# Shaping a minibinder against a CcmA-like protein

The target is a protein from Methanomicrobiales, annotated as resembling the cell shape protein CcmA; the sequence here may cover just one domain. Its binding site spans a sheet of β-strands, the adjoining loops and an exposed strand edge at the N-terminus.

Target sequence: MKVYRHGDTYIAPNGSFFDGNVKIDGNFIVPAETHVWGNMVVAGCLELGPGSTVGGSIEAASIVIGHDARIKGPVRVSETATICDNACLHSIRAGGDITLRPGVRIGDVNSAETIFVYGKVTSERLFGRAVKVYGI

Starting binder, 79 residues: MEIILDSRFLVYDGDGIEPVRVRFVLEEDPDDELAEIVMDYYKDLHDQSKNEGRPVPLKTVKLLLAIIEKLPEMEPVEL

The predicted pose of the binder on its target:
């Protein structure tokens, strides 16, 4: 599967479809409406474009999950995570802060630091050193 | 041909929301796949901020700017 690379940063082309697992030894930028059927292991930062789907689990250093993205498996990051508006996830564990934007639907959320909750979020359990809730 | 993109976004990073001005120049080439990716990201951020009134992640804005600097040096590889 073709991607673009400079140094330790990789960018998937528009309209990419990964019918298996993806392993990136660096940062990975995935455009809108990109579909990954398998698991993702990203050594650095993963930017998952809006409306993208991942059929499996994600492991990364940090993550930004674009609005309306859908992740079927658990997400684990060693640093921070940002889950943008209306995204749908199985669950997430982070070593750093987790931000949940309005409309997010997710199961368990576990942060070693702070969970920021903006607006209405549907979740199972929130585990954090602190949980800060803000209105829309 | 060069296009100047100049927008003001509401940006968040944890518990803060603030306006940030983003200005950059992009050489527009309809056959440049990487430039199209950058433009699509920018347009989505612009739509969220201007049309939806939604703040956008600071990290995404920073990533966009970092990519723009490296576009000429990006090369195709096989995974």

The binder lays two helices across the sheet, reaches the far end with its first strand and a loop, and pairs its last strand with the target's Met1 to Arg5. All structures and outcomes here come from computation, and none has been tested experimentally. Every swap is in the binder, made on the best design so far and judged against it.

## 1. Gly14Glu/Leu63Arg

If Gly14Glu/Leu63Arg were made, would binding suffer? Yes, it is predicted to suffer.

In the second helix, Leu63 rests on the target's Ile29 and Glu47. Arginine keeps those contacts, reaches Cys45 and forms a salt bridge with Glu47. However, the loop's Gly14 had a backbone hydrogen bond to the target's Tyr118, and glutamate makes no lasting contact. The loop may need glycine's flexibility, though either swap could be responsible.

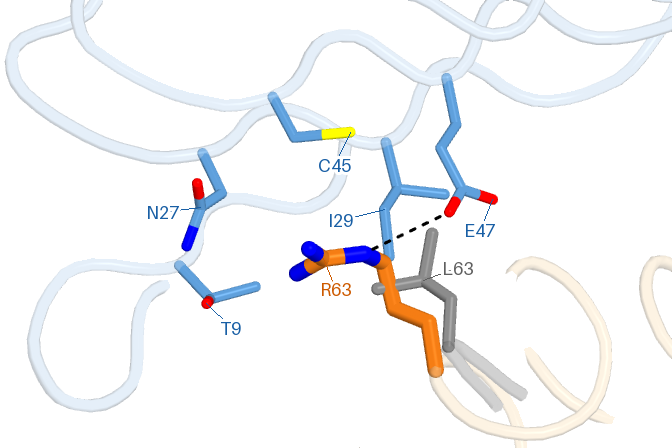
Leu63Arg near the target's Ile29, Cys45 and Glu47, with the old side chain gray, the new one orange and target residues blue. Each close-up shows one of several predicted models, with close polar atoms joined by dashes; some don't hold up in repeat predictions, and the text doesn't count them.

## 2. Leu34Ala/Glu73Lys

Does the Leu34Ala/Glu73Lys variant hold the target more tightly? Seemingly not; its modelled grip loosens.

Alanine in the first helix still touches the target's Tyr4, but offers less nonpolar surface than leucine. At the end of the second helix, Lys73 leans on the target's His6 without the hydrogen bond that glutamate made. Either change might cost something.

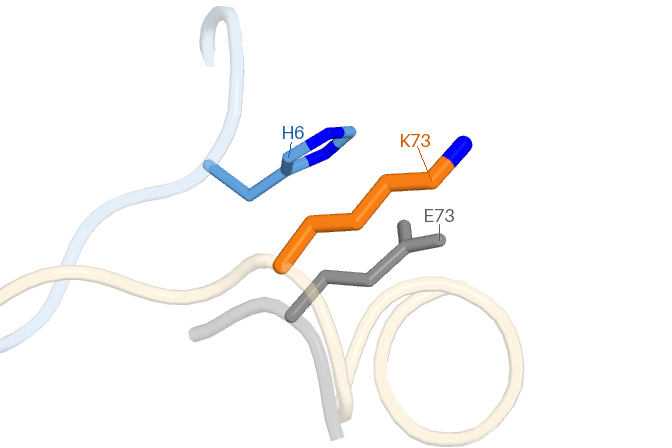
Glu73Lys beside the target's His6.

## 3. Ala66Lys/Glu73Lys

True or false: Ala66Lys/Glu73Lys changes binding very little. False; predicted binding deteriorates.

Position 66, in the second helix, has no lasting target contact before or after. Lys73 stays against the target's His6, now with a backbone hydrogen bond. Farther off, the binder's Asp44 loses its hydrogen bond to the target's His67, as in both previous designs, so the cost may lie away from the swaps.

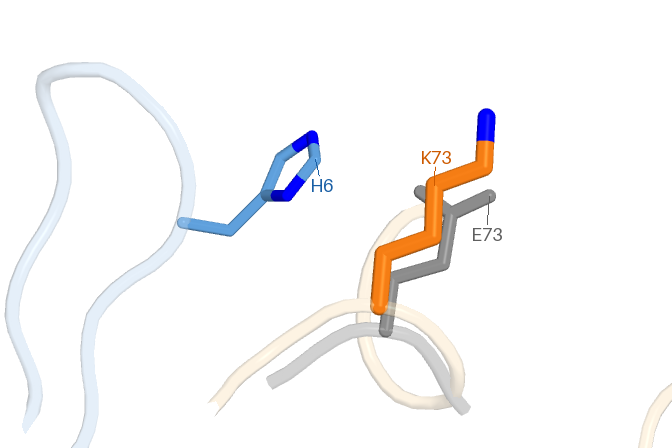
Glu73Lys and the target's His6.

## 4. Glu52Tyr/Glu73Lys

If we introduced Glu52Tyr/Glu73Lys, should we expect a better binder? Yes, improvement is expected, and both swaps are carried forward.

Position 52, in the first helix, stays off the target. Lys73 again rests on the target's His6 without glutamate's hydrogen bond, while the binder's Lys70 gains one to the target's Thr9. These contacts do little to explain the gain, but they show that Lys73 can belong to a better design.

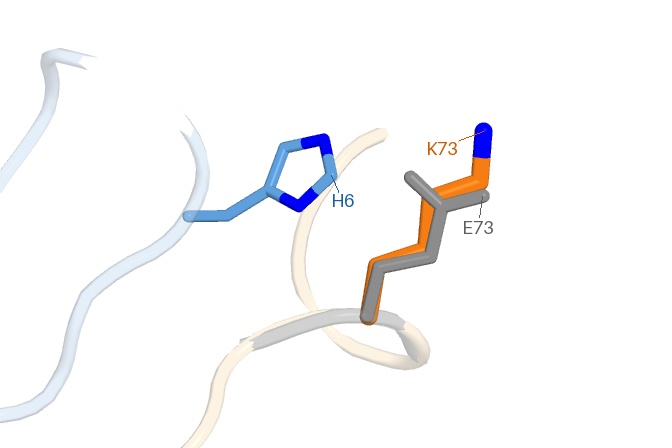
Glu73Lys next to the target's His6.

## 5. Arg54Ile/Leu63Arg

Would binding suffer under Arg54Ile/Leu63Arg? Yes, severely: the prediction no longer places the binder with confidence.

Arg54, in the loop between the helices, had a salt bridge with the target's Asp85, which isoleucine cannot make. That is a plausible cause, but Leu63 over the target's Ile29 and Glu47 changes too.

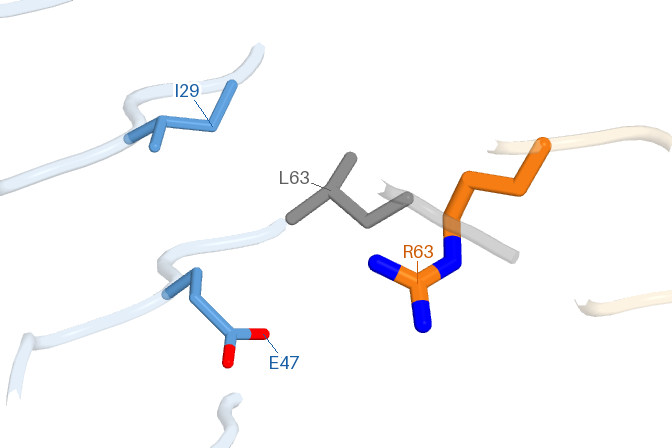
Leu63Arg, overlaid on the earlier design's pose, with the target's Ile29 and Glu47.

## 6. Gln48Glu/Leu79Lys

Does Gln48Glu/Leu79Lys tighten the hold? Seemingly not; the predicted grip is far weaker, with no dependable binding position.

Gln48, in the first helix, was hydrogen-bonded to the target's His67. Leu79 ends the paired strand and lay against the target's Val3 and Ile24. Both swaps introduce charge, and lysine looks particularly ill-suited to that greasy patch.

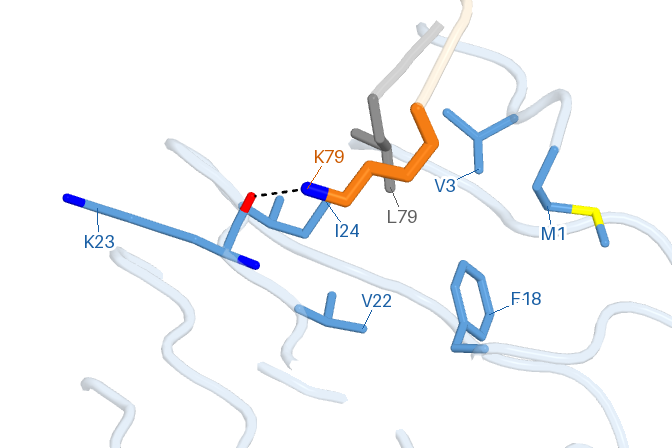
Leu79Lys among the target's Met1, Val3, Phe18 and Ile24.

## 7. Leu34Gln/Glu78Tyr

True or false: Leu34Gln/Glu78Tyr leaves binding much the same. False; computed binding deteriorates sharply, and the binder's placement becomes uncertain.

Glutamine puts a polar group where Leu34 covered the target's Tyr4. Tyrosine puts a bulky ring where Glu78 was hydrogen-bonded to the backbone of the target's Met1. Both could disturb the hold on the target's first strand.

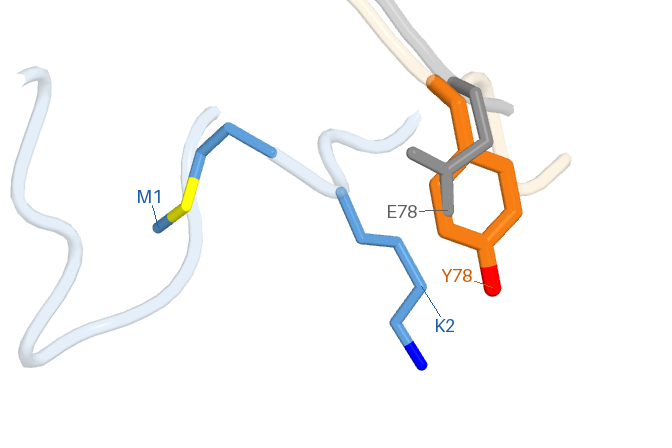
Glu78Tyr by the target's Met1 and Lys2.

## 8. Asp15Val/Leu79Met

Should we expect Asp15Val/Leu79Met to improve the binder? No, expect a steep decline, with no convincing complex modelled.

The loop's Asp15 lay on the target's Phe116, and branched valine might reshape that turn. Methionine keeps position 79 nonpolar but may fit the target's Val3 and Ile24 less snugly than leucine. The two effects cannot be separated.

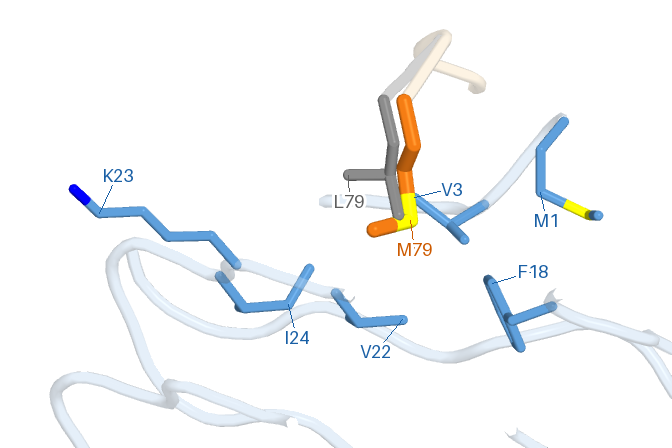
Leu79Met near the target's Met1, Val3, Phe18 and Ile24.

## 9. Glu2Lys/Leu63Arg

If Glu2Lys/Leu63Arg were made, would binding suffer? No, it is predicted to improve, and this becomes the best design so far.

The binder's position 2 stays clear of the target. Arg63 gives up leucine's contact with the target's Ile29, but lies against Cys45 and forms the salt bridge with Glu47. A long, positive side chain suits that acidic spot and may contribute to the gain. If so, its partner swaps probably account for the declines in designs 1 and 5.

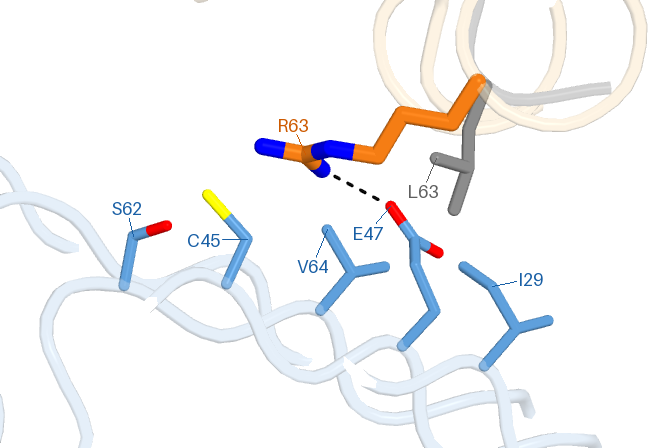
Leu63Arg with the target's Ile29, Cys45 and Glu47.

## 10. Ser7Phe/Tyr12Phe

Does the Ser7Phe/Tyr12Phe variant hold on more tightly? Seemingly not; its modelled grip loosens greatly.

Both swaps sit in the binder's first strand. Phe12 keeps tyrosine's contacts with the target's Thr82 and Arg101, and position 7 touches the target in neither form. Yet the following loop loses its hold through Gly14 on the target's Tyr118 and through Asp15 on Phe116. The added bulk at position 7 may shift the strand and loop.

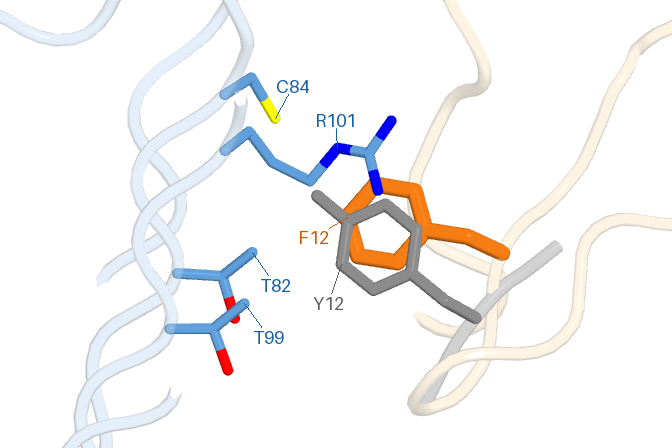
Tyr12Phe near the target's Thr82, Thr99 and Arg101.

## 11. Glu33Asp/Tyr41Asn

True or false: Glu33Asp/Tyr41Asn hardly affects binding. False; predicted binding falls steeply, leaving no reliable arrangement of the pair.

Both swaps shorten side chains on the first helix. Glu33 had a salt bridge with the target's Lys2 and a hydrogen bond to Tyr4, which aspartate may not reach. Tyr41 covered the target's Ile29, Gly49 and Pro50, a surface that small, polar asparagine is unlikely to fill.

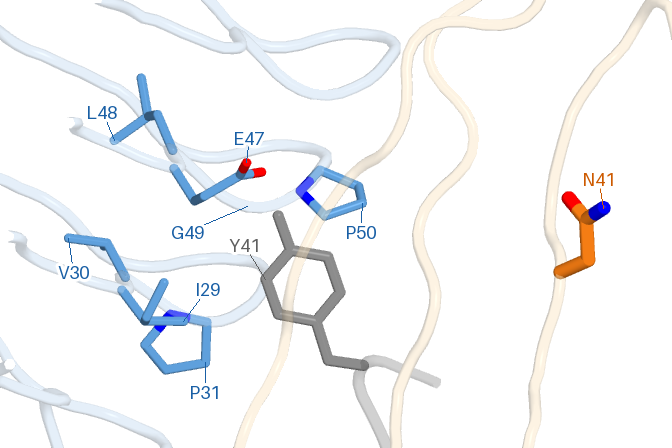
Tyr41Asn, overlaid on the earlier design's pose, with the target's Ile29, Gly49 and Pro50.

## 12. Ile37Met/Asp40Tyr

If we introduced Ile37Met/Asp40Tyr, should the binder improve? No, expect a large decline, with no trustworthy docking predicted.

In the first helix, Ile37 nestled among the target's Tyr4, Ile11, Pro13, Asn14 and Pro31, and unbranched methionine may fit that hollow poorly. Asp40 only grazed the target's Asn14, where a tyrosine ring could crowd the loop.

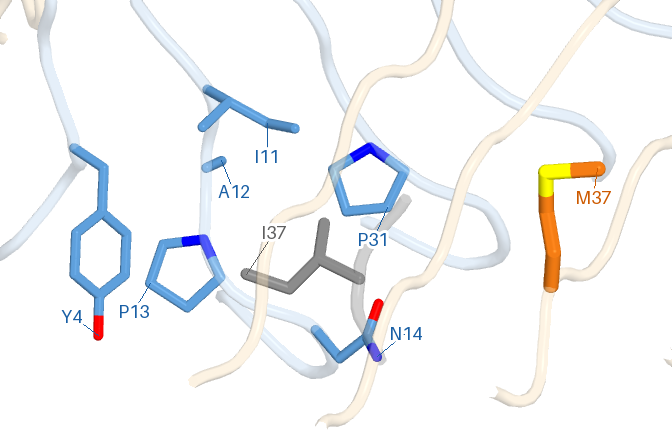
Ile37Met, overlaid on the earlier design's pose, among the target's Tyr4, Ile11, Pro13 and Pro31.

## 13. Tyr12Glu/Lys70Arg

Would Tyr12Glu/Lys70Arg hurt binding? Yes, it is predicted to suffer badly.

Arg70, in the second helix, stays on the target's His6 and adds a salt bridge to Asp8 and a hydrogen bond to Thr9. Glu12 bonds to the target's Tyr118, but gives up the ring's contacts with Thr82 and Arg101, and the Gly14–Asp15 loop loses contacts again. The new polar bonds apparently cannot make up for those losses.

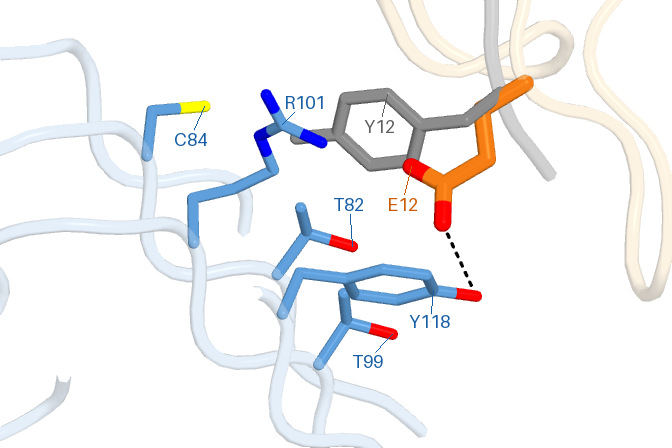
Tyr12Glu with the target's Thr82, Arg101 and Tyr118.

## 14. Arg21Glu/Asp32Pro

Does Arg21Glu/Asp32Pro give a firmer hold? Seemingly not; the computed grip slackens.

Neither position 21, in the second strand, nor position 32, in the first helix, has lasting target contact before or after. However, the binder's Glu33 loses its salt bridge with the target's Lys2. Proline next door may alter the start of the helix, though the charge reversal could also matter.

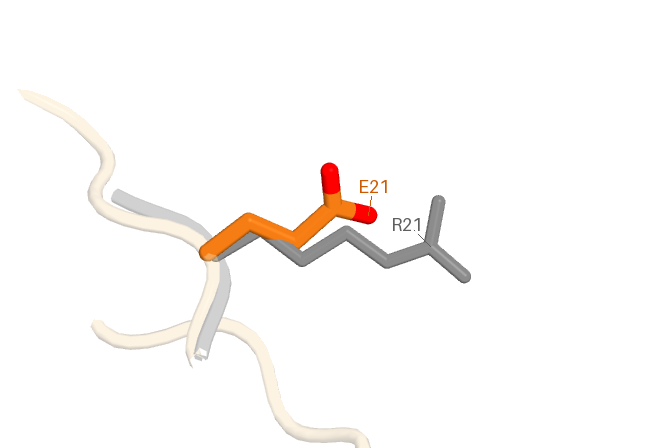
Arg21Glu, with the old binder overlaid on the new pose and no target residue near enough to draw.

## 15. Asp44Ala/Thr60Ser

True or false: Asp44Ala/Thr60Ser changes binding very little. False; predicted binding deteriorates greatly.

Alanine in the first helix loses both Asp44's hydrogen bond and its close fit with the target's His67. In the second helix, Ser60 keeps the hydrogen bond to the target's Glu47 but, lacking threonine's methyl group, no longer presses against it. Both trims remove contact and may share the cost.

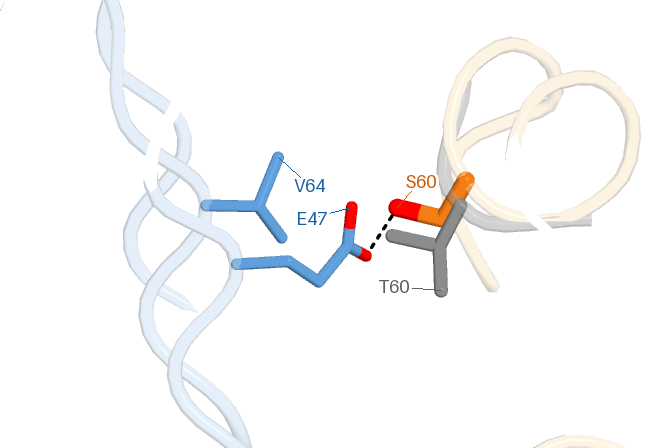
Thr60Ser beside the target's Glu47 and Val64.

## 16. Tyr12Phe/Ala66Lys

Should we expect a better binder from Tyr12Phe/Ala66Lys? Yes, improvement is expected, and both swaps are kept.

Phe12 rests on the target's Thr82 and Arg101 and also reaches Thr99, while the binder's Pro55 regains contact with Arg101. Lys66 stays off the target. The ring seems to suffice without its hydroxyl, which casts suspicion on Ser7Phe in design 10, although neither swap here can claim the gain alone.

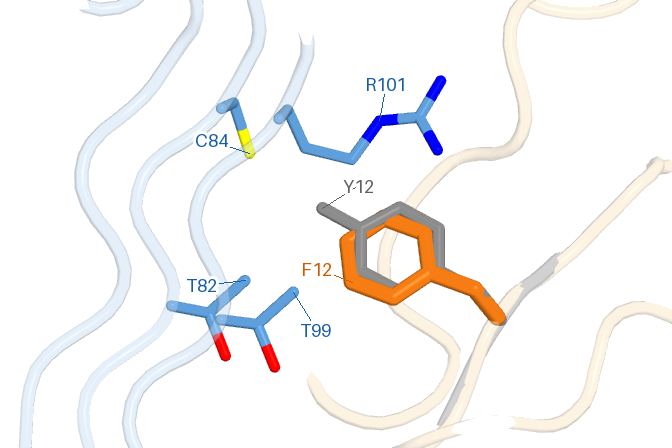
Tyr12Phe against the target's Thr82, Thr99 and Arg101.

## 17. Glu78Asp/Leu79Ala

If Glu78Asp/Leu79Ala were made, would binding suffer? Yes, heavily, according to the prediction.

Asp78 loses glutamate's hydrogen bond to the target's Met1 and only brushes it. Ala79 keeps the backbone pairing and touches the target's Met1 and Val3, but falls short of Ile24. Strand pairing seems to need support from side chains with enough reach.

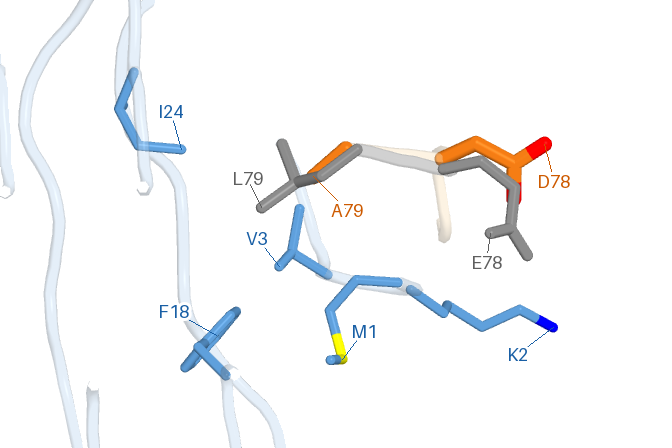
Glu78Asp/Leu79Ala with the target's Met1, Val3 and Ile24.

## 18. Asp40His/Pro55Leu

Does the Asp40His/Pro55Leu variant hold on more tightly? Seemingly not; the modelled grip is far looser, and no binding position is credible.

Histidine, like tyrosine earlier, puts a ring where Asp40 skimmed the target's Asn14. Leucine replaces Pro55, which touched the target's Arg101 and probably stiffened the loop between the helices. Either crowding or a looser loop could explain the result.

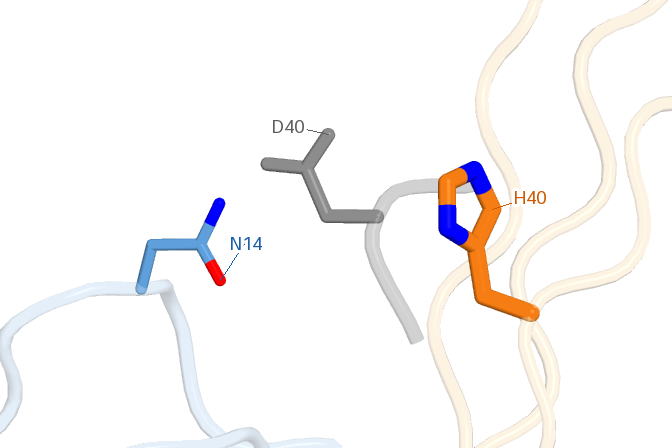
Asp40His, overlaid on the earlier design's pose, beside the target's Asn14.

## What this target wants

The best design overall is design 16, carrying Glu2Lys/Tyr12Phe/Glu52Tyr/Leu63Arg/Ala66Lys/Glu73Lys. It is predicted to bind far better than the start, with a confidently modelled interface.

Final binder: MKIILDSRFLVFDGDGIEPVRVRFVLEEDPDDELAEIVMDYYKDLHDQSKNYGRPVPLKTVKRLLKIIEKLPKMEPVEL

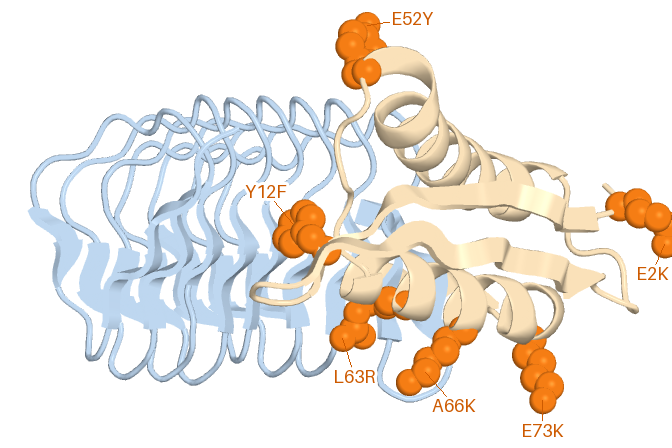
The final complex, with the target pale blue, the binder pale orange and side chains that differ from the start as orange spheres.

Because swaps came in pairs, preferences at single positions remain inferences. The predictions favor a binder strand paired with the target's Met1 to Arg5, with long, acidic Glu78 and nonpolar Leu79, the latter reaching the target's Val3 and Ile24. On the first helix, they favor nonpolar Leu34 and Ile37 by the target's Tyr4, and aromatic Tyr41 over Ile29 and Pro50. An aromatic ring at binder position 12 suits the target's Thr82, Thr99 and Arg101.

The favored polar contacts join the binder's Glu33 to the target's Lys2, Asp44 and Gln48 to His67, and Thr60 and Arg63 to Glu47. In the binder's loops, the predictions favor keeping Gly14, Asp15, Arg54 and Pro55.

They disfavor shortening these contact side chains, putting charge at binder positions 12 or 79, and adding rings at 7 or 40. Swaps away from the interface also deserve care, since they accompany both predicted gains and losses.